Nanobody design against a Streptomyces PRC-barrel protein

The target was a PRC-barrel domain-containing protein from an unclassified Streptomyces.

Target sequence: MLLSEISGRTVMSAAEATTLGVVDGLVLAPGRGRVAALRLRRTGGSANLLPWSGIRAVGEDAVMAADRDALRRPDGELKPLAEASEDLVGKRLLTDAGTDEGQLADIDFSADSGVVLALRTDSGQYPGTALVGIGSYAAVLRVP

Starting nanobody, numbered sequentially along the chain: EVQLVESGGGLVQAGGSLRLSCVASGITIANDLLAWYRQPPGNERDWVATIDGKDSVYADSVKGRFTVSRDNAKNTLYLQMNSLEPEDTATYYCWDHLHDIWGQGTLVTVSS

Backbone model:
Amino acid sequence: MLLSEISGRTVMSAAEATTLGVVDGLVLAPGRGRVAALRLRRTGGSANLLPWSGIRAVGEDAVMAADRDALRRPDGELKPLAEASEDLVGKRLLTDAGTDEGQLADIDFSADSGVVLALRTDSGQYPGTALVGIGSYAAVLRVP
Amino acid sequence: EVQLVESGGGLVQAGGSLRLSCVASGITIANDLLAWYRQPPGNERDWVATIDGKDSVYADSVKGRFTVSRDNAKNTLYLQMNSLEPEDTATYYCWDHLHDIWGQGTLVTVSS
């Protein structure tokens, strides 16, 4: 599943049958090679992250959370990840040898596990396992 | 003790097909993120495909032509390669992400 496909998707509470917000981006945990959380907009408060553990299902029409209490503020261990994951689309890609590989255009991840499967650019793809780290300047890729 | 062994490489004409196998021993690969890489002669090792659970992703150069799969009962990873082109000539390696181990590779040569 692509970030571009899930962006704008409605997030619903199953228990309350209400809209919690809309998917606005991903929060990545590069050390674990996974999506740590979805970033939401239109949540009505500061709790704008849906941790992966709070997702019941990633459906074609909606992302389902169990209830309103699944949302979290960007604090604790999520805070630095959320900050580093701002503006993922357009972020510079550098190899661990210092070579520019262009800009991140999209992310392919598992809707079931949250594993980052591939990183897409305008000119190519990289395996998600190549991702070493993400910062404000660039995301860093390990070359084999 | 712990190893991955690729097989199924060889010489094939352009437009042909091959199926590569990667048999694991000393570990179980059933739930692992697995990948195929290839190294063309005189070039760097390139990513080909990844499989994790039911999800698979492919480099653009092989998408629609190559299919990665696994047989958990045989502890084996596969790469079905169709519509082969001379640019697919390389040594093909399997990789287990969790254990960080590589096979020794199998050579595929595609002639025009």

All structures and binding outcomes described here were computed, and none came from an experiment.

The first step changed the binder's aspartate 55 to leucine. This CDR2 aspartate had hydrogen-bonded to target Ser110 and rested against target Leu117, close to the like charge of target Asp112. In summary, the swap was a large predicted setback, and the starting design stayed. The variant could not be placed reliably on the target, suggesting that the polar contact mattered more than any relief of charge repulsion.

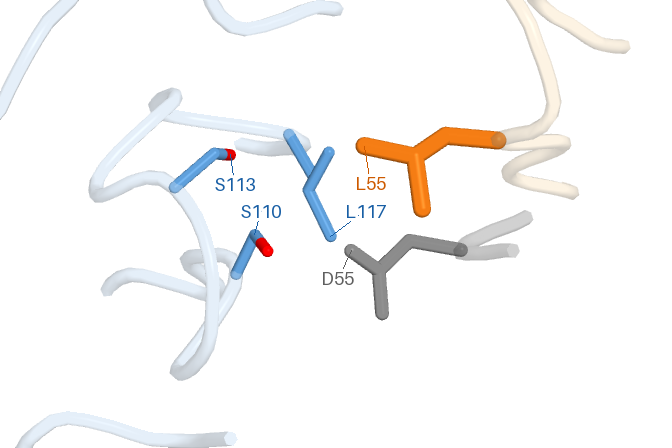
Aspartate 55 to leucine, with the old side chain in gray, the new one in orange, and target Ser110, Ser113 and Leu117 in blue. Here and below, any dashes link polar atoms that lie close in one sampled model; only those that persist from model to model count as bonds in the text.

The second step changed lysine 54 to serine in CDR2 and leucine 98 to aspartate in CDR3. The lysine had grazed target Asp112, while the leucine had no lasting contact. The thing to know about this pair was that it greatly weakened the predicted interaction, and it was dropped. Ser54 still grazed the same aspartate, and binder Asp52 gained a hydrogen bond to target Ser113. Making the binder more negative may have hurt near an acidic target residue, though the two swaps were not separated.

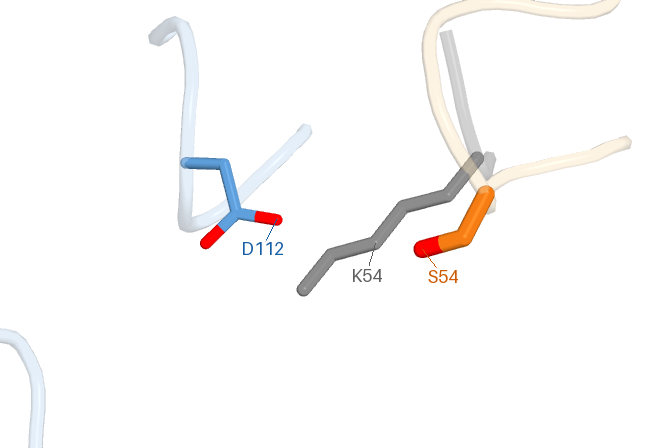
Lysine 54 to serine, shown with target Asp112.

Next came lysine 54 to leucine alone, again replacing the side chain that brushed target Asp112. Computed scoring placed it far below the starting design. Leu54 found no steady partner. Both replacements at this position removed a positive charge, so the lysine may have been offsetting repulsion between the acidic CDR2 loop and the target's aspartate.

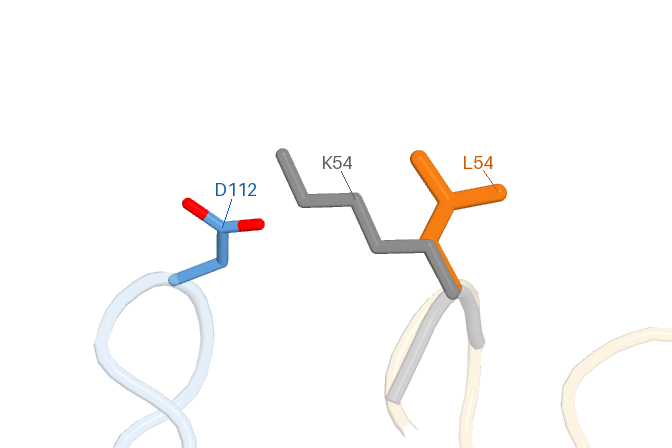
Lysine 54 to leucine, shown with target Asp112.

The fourth step changed aspartate 52 to tyrosine and serine 56 to threonine, both in CDR2. The aspartate had lain against target Val115, and the serine had made no regular contact. In the predictions, this variant seemed to bind more strongly than the start, and it became the best design so far. Tyr52 kept the valine contact and hydrogen-bonded to target Arg34, while Thr56 remained unengaged. Binder Asp60 also gained a salt bridge to target Arg120 and a backbone hydrogen bond with target Gln125. A ring with a polar tip plausibly suited a valine beside an arginine, but the gain belonged to the pair.

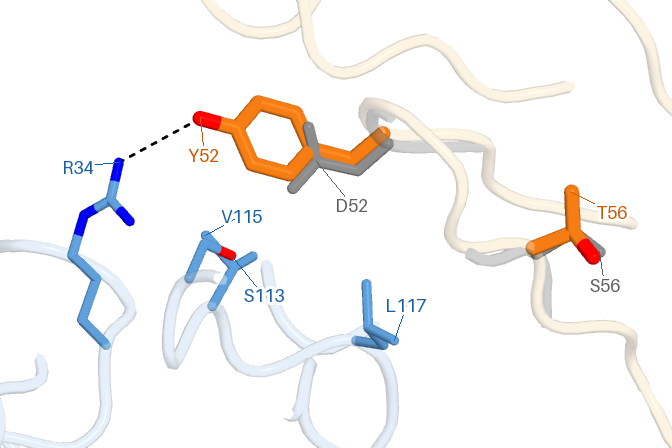
Aspartate 52 to tyrosine and serine 56 to threonine, with target Arg34, Ser113, Val115 and Leu117.

On that new base, the fifth step changed leucine 33 to histidine in CDR1 and valine 57 to lysine in CDR2. The old residues had touched target Thr129 and Leu117, respectively. With these swaps present, modelled binding appeared sharply diminished, and neither was kept. No dependable arrangement of the complex emerged. Putting polar or charged groups into two hydrophobic contacts was a likely cause, and either could have been responsible.

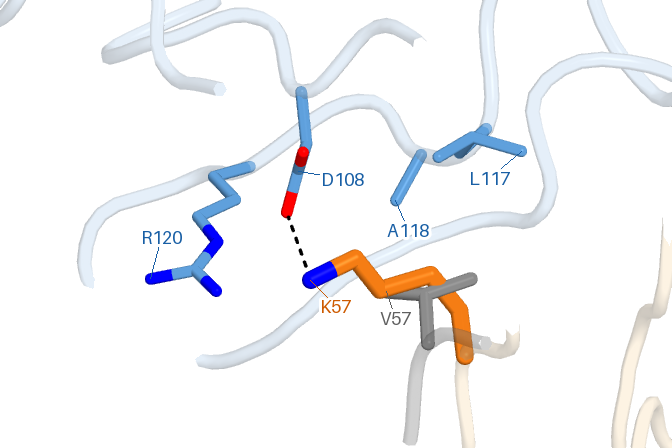
Valine 57 to lysine, with target Asp108, Leu117, Ala118 and Arg120.

The sixth step combined tyrosine 52 to lysine with valine 57 to tyrosine. Tyr52 had engaged target Arg34 and Val115, and Val57 had sat against target Leu117. The predicted binding call was much weaker than for the best design so far. The placement was too uncertain to read contacts from. The lysine might have been repelled by the target's arginine, or the tyrosine might have been too large for the valine's space.

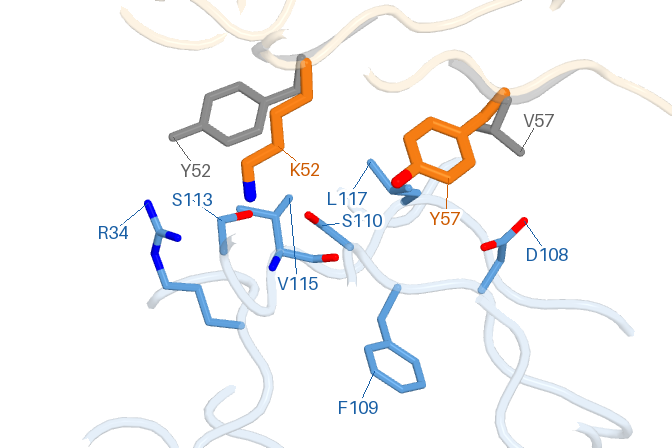
Tyrosine 52 to lysine and valine 57 to tyrosine, laid onto the earlier design's pose, with target residues including Arg34, Val115 and Leu117.

The seventh step changed leucine 33 to glutamine and tyrosine 52 to phenylalanine, replacing the partner of target Thr129 and that of target Arg34 and Val115. The result amounted to a large computed setback. Gln33 still met the threonine and Phe52 the valine, but the hydrogen bond to the arginine went with the hydroxyl, and binder Asp55 stopped packing against target Ser110. Those losses may have contributed, as may the added polarity at position 33.

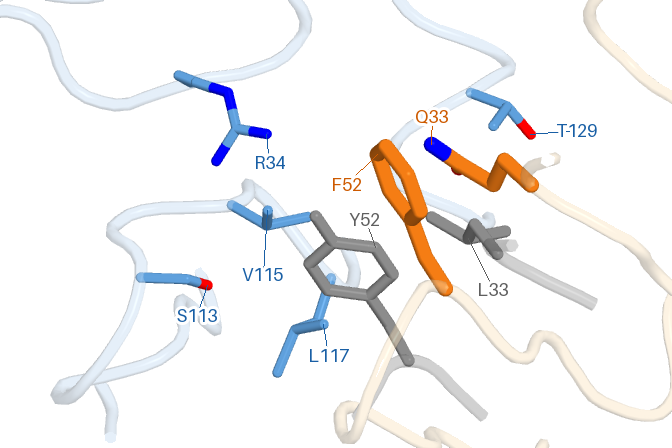
Tyrosine 52 to phenylalanine and leucine 33 to glutamine, with target residues including Arg34, Val115 and Thr129.

The eighth step changed only leucine 33 to methionine, at the contact with target Thr129. The main finding was that it greatly weakened the modelled interaction, so leucine stayed. Met33 touched the same threonine, and the contacts did not explain the drop. Since even a hydrophobic replacement fared badly, the site may have preferred leucine's compact, branched shape.

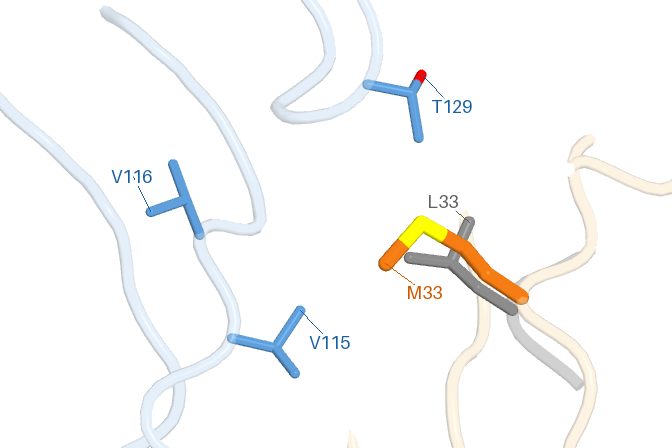
Leucine 33 to methionine, with target Val115, Val116 and Thr129.

The ninth step changed leucine 98 to glutamate and aspartate 100 to glutamate, two CDR3 positions with no persistent hold on the target. Scoring of the predicted complex put it above the best design so far, and both swaps were carried forward. Neither glutamate made a steady contact, but binder Trp95 now rested against target Pro144. An indirect adjustment of the loop could have explained the gain, which could not be assigned to either swap alone.

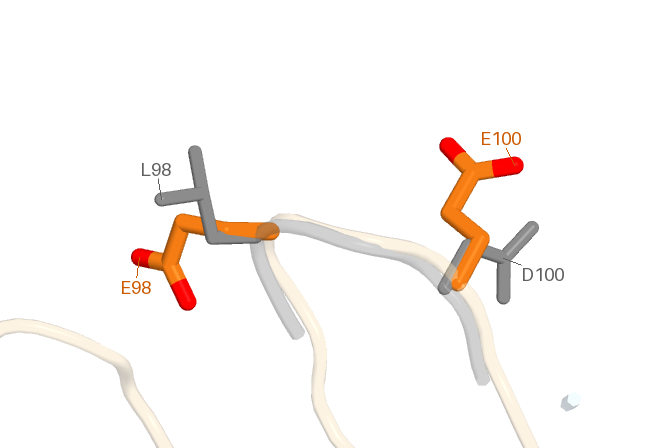
Leucine 98 to glutamate and aspartate 100 to glutamate, with no target residue near enough to be drawn.

The tenth step changed tyrosine 58 to glutamine, at a CDR2 position that had formed a backbone hydrogen bond with target Gln125. This variant seemed, by prediction, to bind about as strongly as the best design so far, and it was not adopted. Gln58 only skimmed its former partner, while binder Lys54 gained a salt bridge with target Asp112. The loss and the gain may have cancelled.

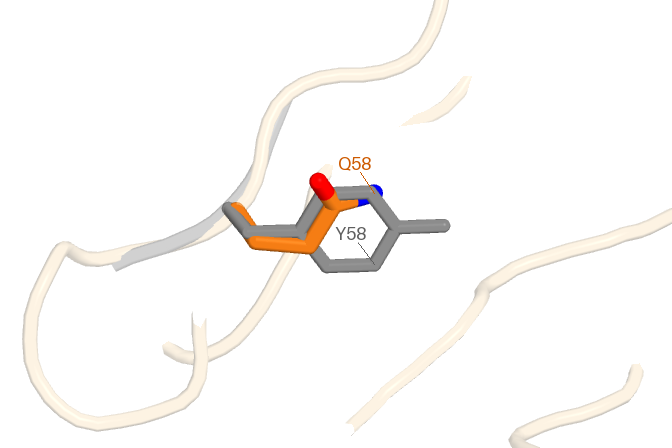
Tyrosine 58 to glutamine, with no target residue within drawing range.

The eleventh step changed the neighbouring alanine 59 to leucine. The alanine had only just reached target Gln125. In the presence of the leucine, predicted binding appeared enhanced, and this became the best design so far. Leu59 packed against that glutamine, probably because its longer side chain spanned a gap that a methyl group could not. As a single swap, it could be credited with the improvement.

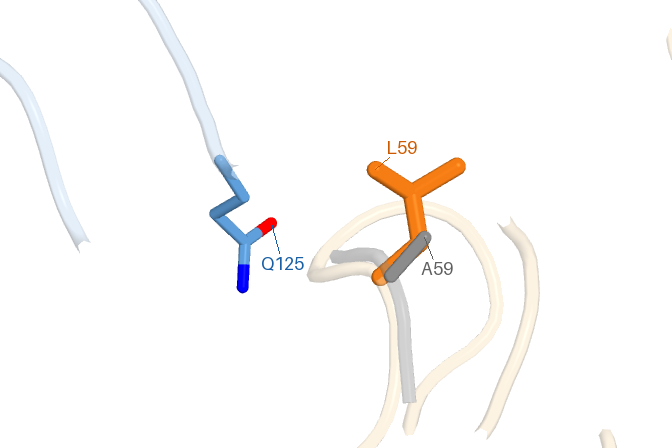
Alanine 59 to leucine, shown with target Gln125.

The twelfth step changed tyrosine 52 to glycine and tyrosine 58 to aspartate. The former had contacted target Arg34 and Val115, and the latter had held the backbone bond with target Gln125. The call on computed binding was that it had fallen far below the best design so far. Asp58 preserved the backbone bond, but Gly52 lost touch with the target, and binder Asp60 lost a hydrogen bond to target Gln125. Uncovering the target's valine and loosening the loop were plausible costs, although the new charge could also have mattered.

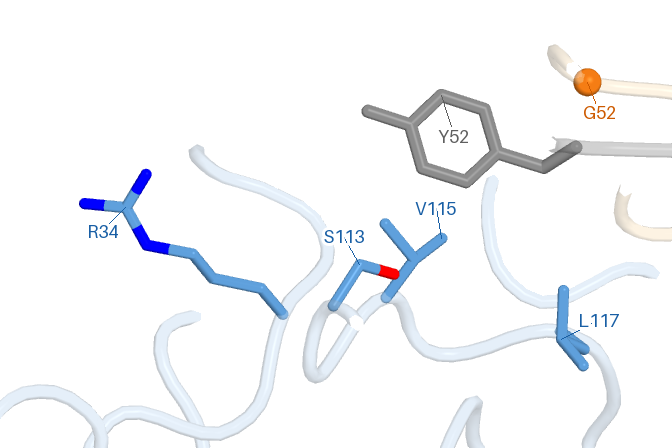
Tyrosine 52 to glycine, with target Arg34, Ser113, Val115 and Leu117.

The thirteenth step changed tyrosine 52 to leucine on its own, again at the contact with target Arg34 and Val115. Overall, the change was predicted to be neutral, and tyrosine was retained. Leu52 gave up the hydrogen bond but lay against both target Val115 and Leu117, while binder Tyr37, Trp95 and Trp102 came away from target Pro144. The added hydrophobic packing may have compensated, implying that neither the arginine bond nor the proline contacts were indispensable.

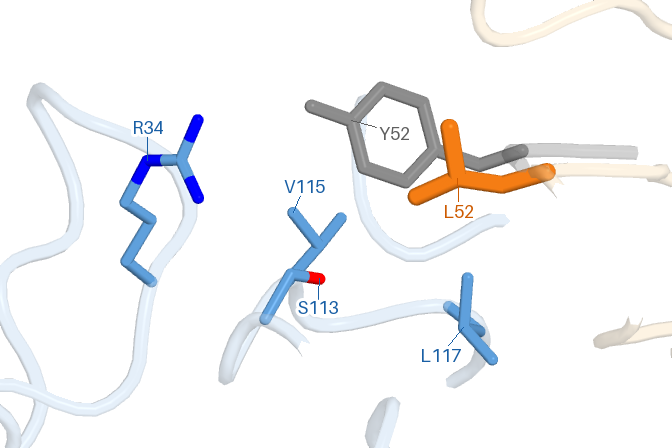
Tyrosine 52 to leucine, with target Arg34, Ser113, Val115 and Leu117.

The fourteenth step changed histidine 97 to tyrosine in CDR3, where the histidine had leaned on target Thr129. The point to take from this swap was that it weakened the predicted interaction, and it was set aside. Tyr97 kept the threonine contact, packed against target Arg32 and hydrogen-bonded to its backbone. Binder Leu33 also reached that arginine, binder Trp95 met the threonine, and binder Tyr52 moved its hydrogen bond from target Arg34 to Arg32. The added contacts brought no net benefit, perhaps because the larger ring shifted the binder into a less favorable position.

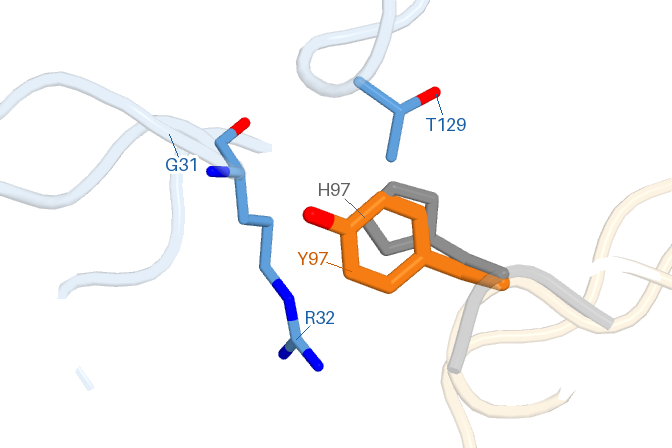
Histidine 97 to tyrosine, with target Gly31, Arg32 and Thr129.

The fifteenth step returned tyrosine 52 to aspartate and changed leucine 59 to phenylalanine. The tyrosine had bridged target Arg34 and Val115, and the leucine had covered target Gln125. Predicted scoring left the pair below the best design so far. Phe59 maintained its contact, but Asp52 lost the hydrogen bond and scarcely reached the valine, and binder Val57 parted from target Ala118. Thinner packing around position 52 was a reasonable explanation, though the phenylalanine's share was unknown.

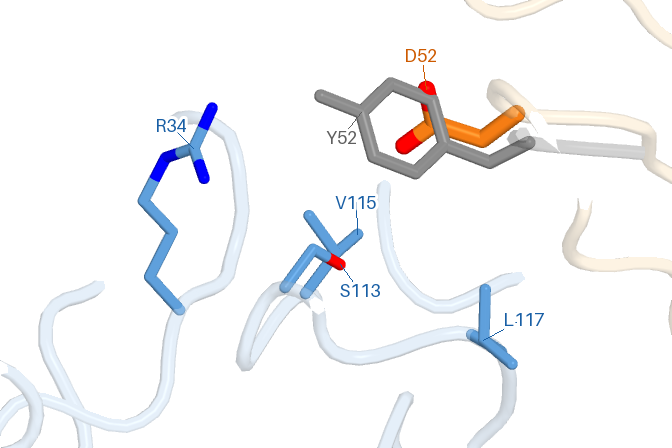
Tyrosine 52 to aspartate, with target Arg34, Ser113, Val115 and Leu117.

The sixteenth step changed tyrosine 52 to histidine and aspartate 55 to glycine. The tyrosine had met target Arg34 and Val115, and the aspartate target Ser110 and Leu117. The variant seemed in the model to bind far less strongly than the best design so far. His52 retained only the valine contact, Gly55 merely brushed the leucine, and binder Trp95 and Trp102 left target Pro144. As in the first step, removing Asp55 accompanied a large drop, which pointed to its bond with the target's serine without isolating it.

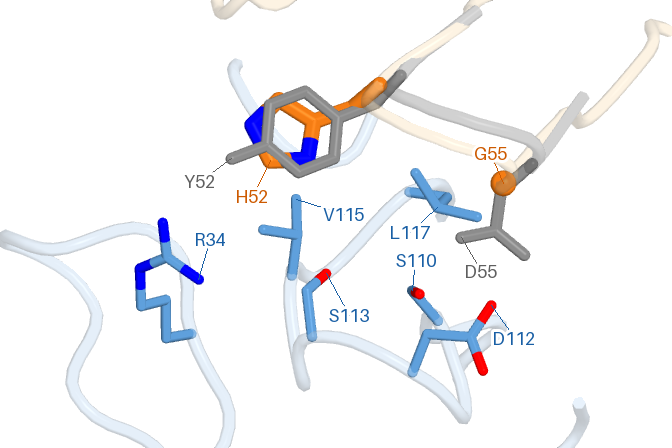
Tyrosine 52 to histidine and aspartate 55 to glycine, with target residues including Arg34, Ser110, Val115 and Leu117.

The seventeenth step changed threonine 50 to asparagine and leucine 59 to tyrosine, both in CDR2. The threonine had lightly touched target Leu117 and Pro127, and the leucine had rested on target Gln125. With both swaps in place, computed binding appeared diminished, and they were not kept. Asn50 grazed target Pro127 and Thr129, and Tyr59 stayed on the glutamine. Binder Asp55 gained a hydrogen bond to target Ser113 but lost its packing against target Ser110. Binder Val57 left target Ala118, and binder Asp60 lost a hydrogen bond to target Gln125. Both variants with an aromatic residue at position 59 lost the alanine contact, hinting that a ring there displaced the neighbouring strand, though neither ring was tried alone.

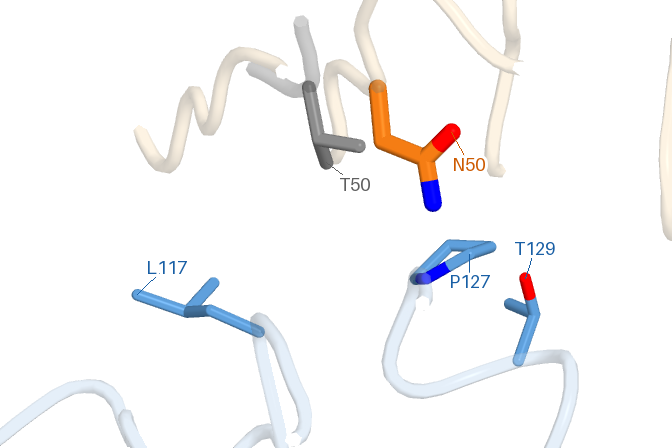
Threonine 50 to asparagine, with target Leu117, Pro127 and Thr129.

The best design overall came from the eleventh step. It carried aspartate 52 to tyrosine, serine 56 to threonine, alanine 59 to leucine, leucine 98 to glutamate and aspartate 100 to glutamate. Its predicted binding was far better than that of the start, and its interface was modelled with confidence.

Final sequence: EVQLVESGGGLVQAGGSLRLSCVASGITIANDLLAWYRQPPGNERDWVATIYGKDTVYLDSVKGRFTVSRDNAKNTLYLQMNSLEPEDTATYYCWDHEHEIWGQGTLVTVSS

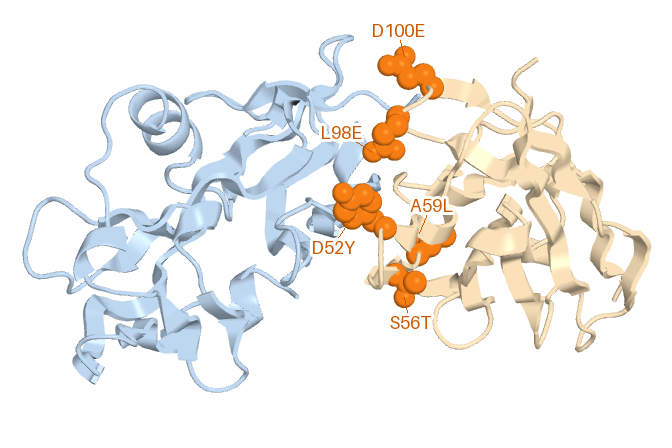
The whole final complex, with the target in pale blue, the binder in pale orange and the side chains that differ from the start as orange spheres.

The predictions favored an interface carried mainly by CDR2. At binder position 52, they preferred a substantial side chain against target Val115, either tyrosine, which also bonded to target Arg34, or leucine. They favored Asp55 bonded to target Ser110, a positive Lys54 near target Asp112, and a small hydrophobic Val57 against target Leu117 and Ala118. Target Gln125 was held by a backbone bond from binder position 58, packing from Leu59 and hydrogen bonds from Asp60, which also paired with target Arg120.

Beyond that stretch, the predictions favored keeping binder Leu33 and His97 on target Thr129, along with the two glutamates at binder positions 98 and 100. Binder Trp47 lay on target Gln125 and Pro127, and binder Tyr37, Trp95 and Trp102 gathered around target Pro144, although none of these aromatics was varied. The clearest things to avoid were leucine at 54 or 55, methionine at 33 and tyrosine at 97. On the weaker evidence of paired swaps, the predictions also disfavored glycine or a charge at 52, a long or bulky residue at 57, and an aromatic ring at 59.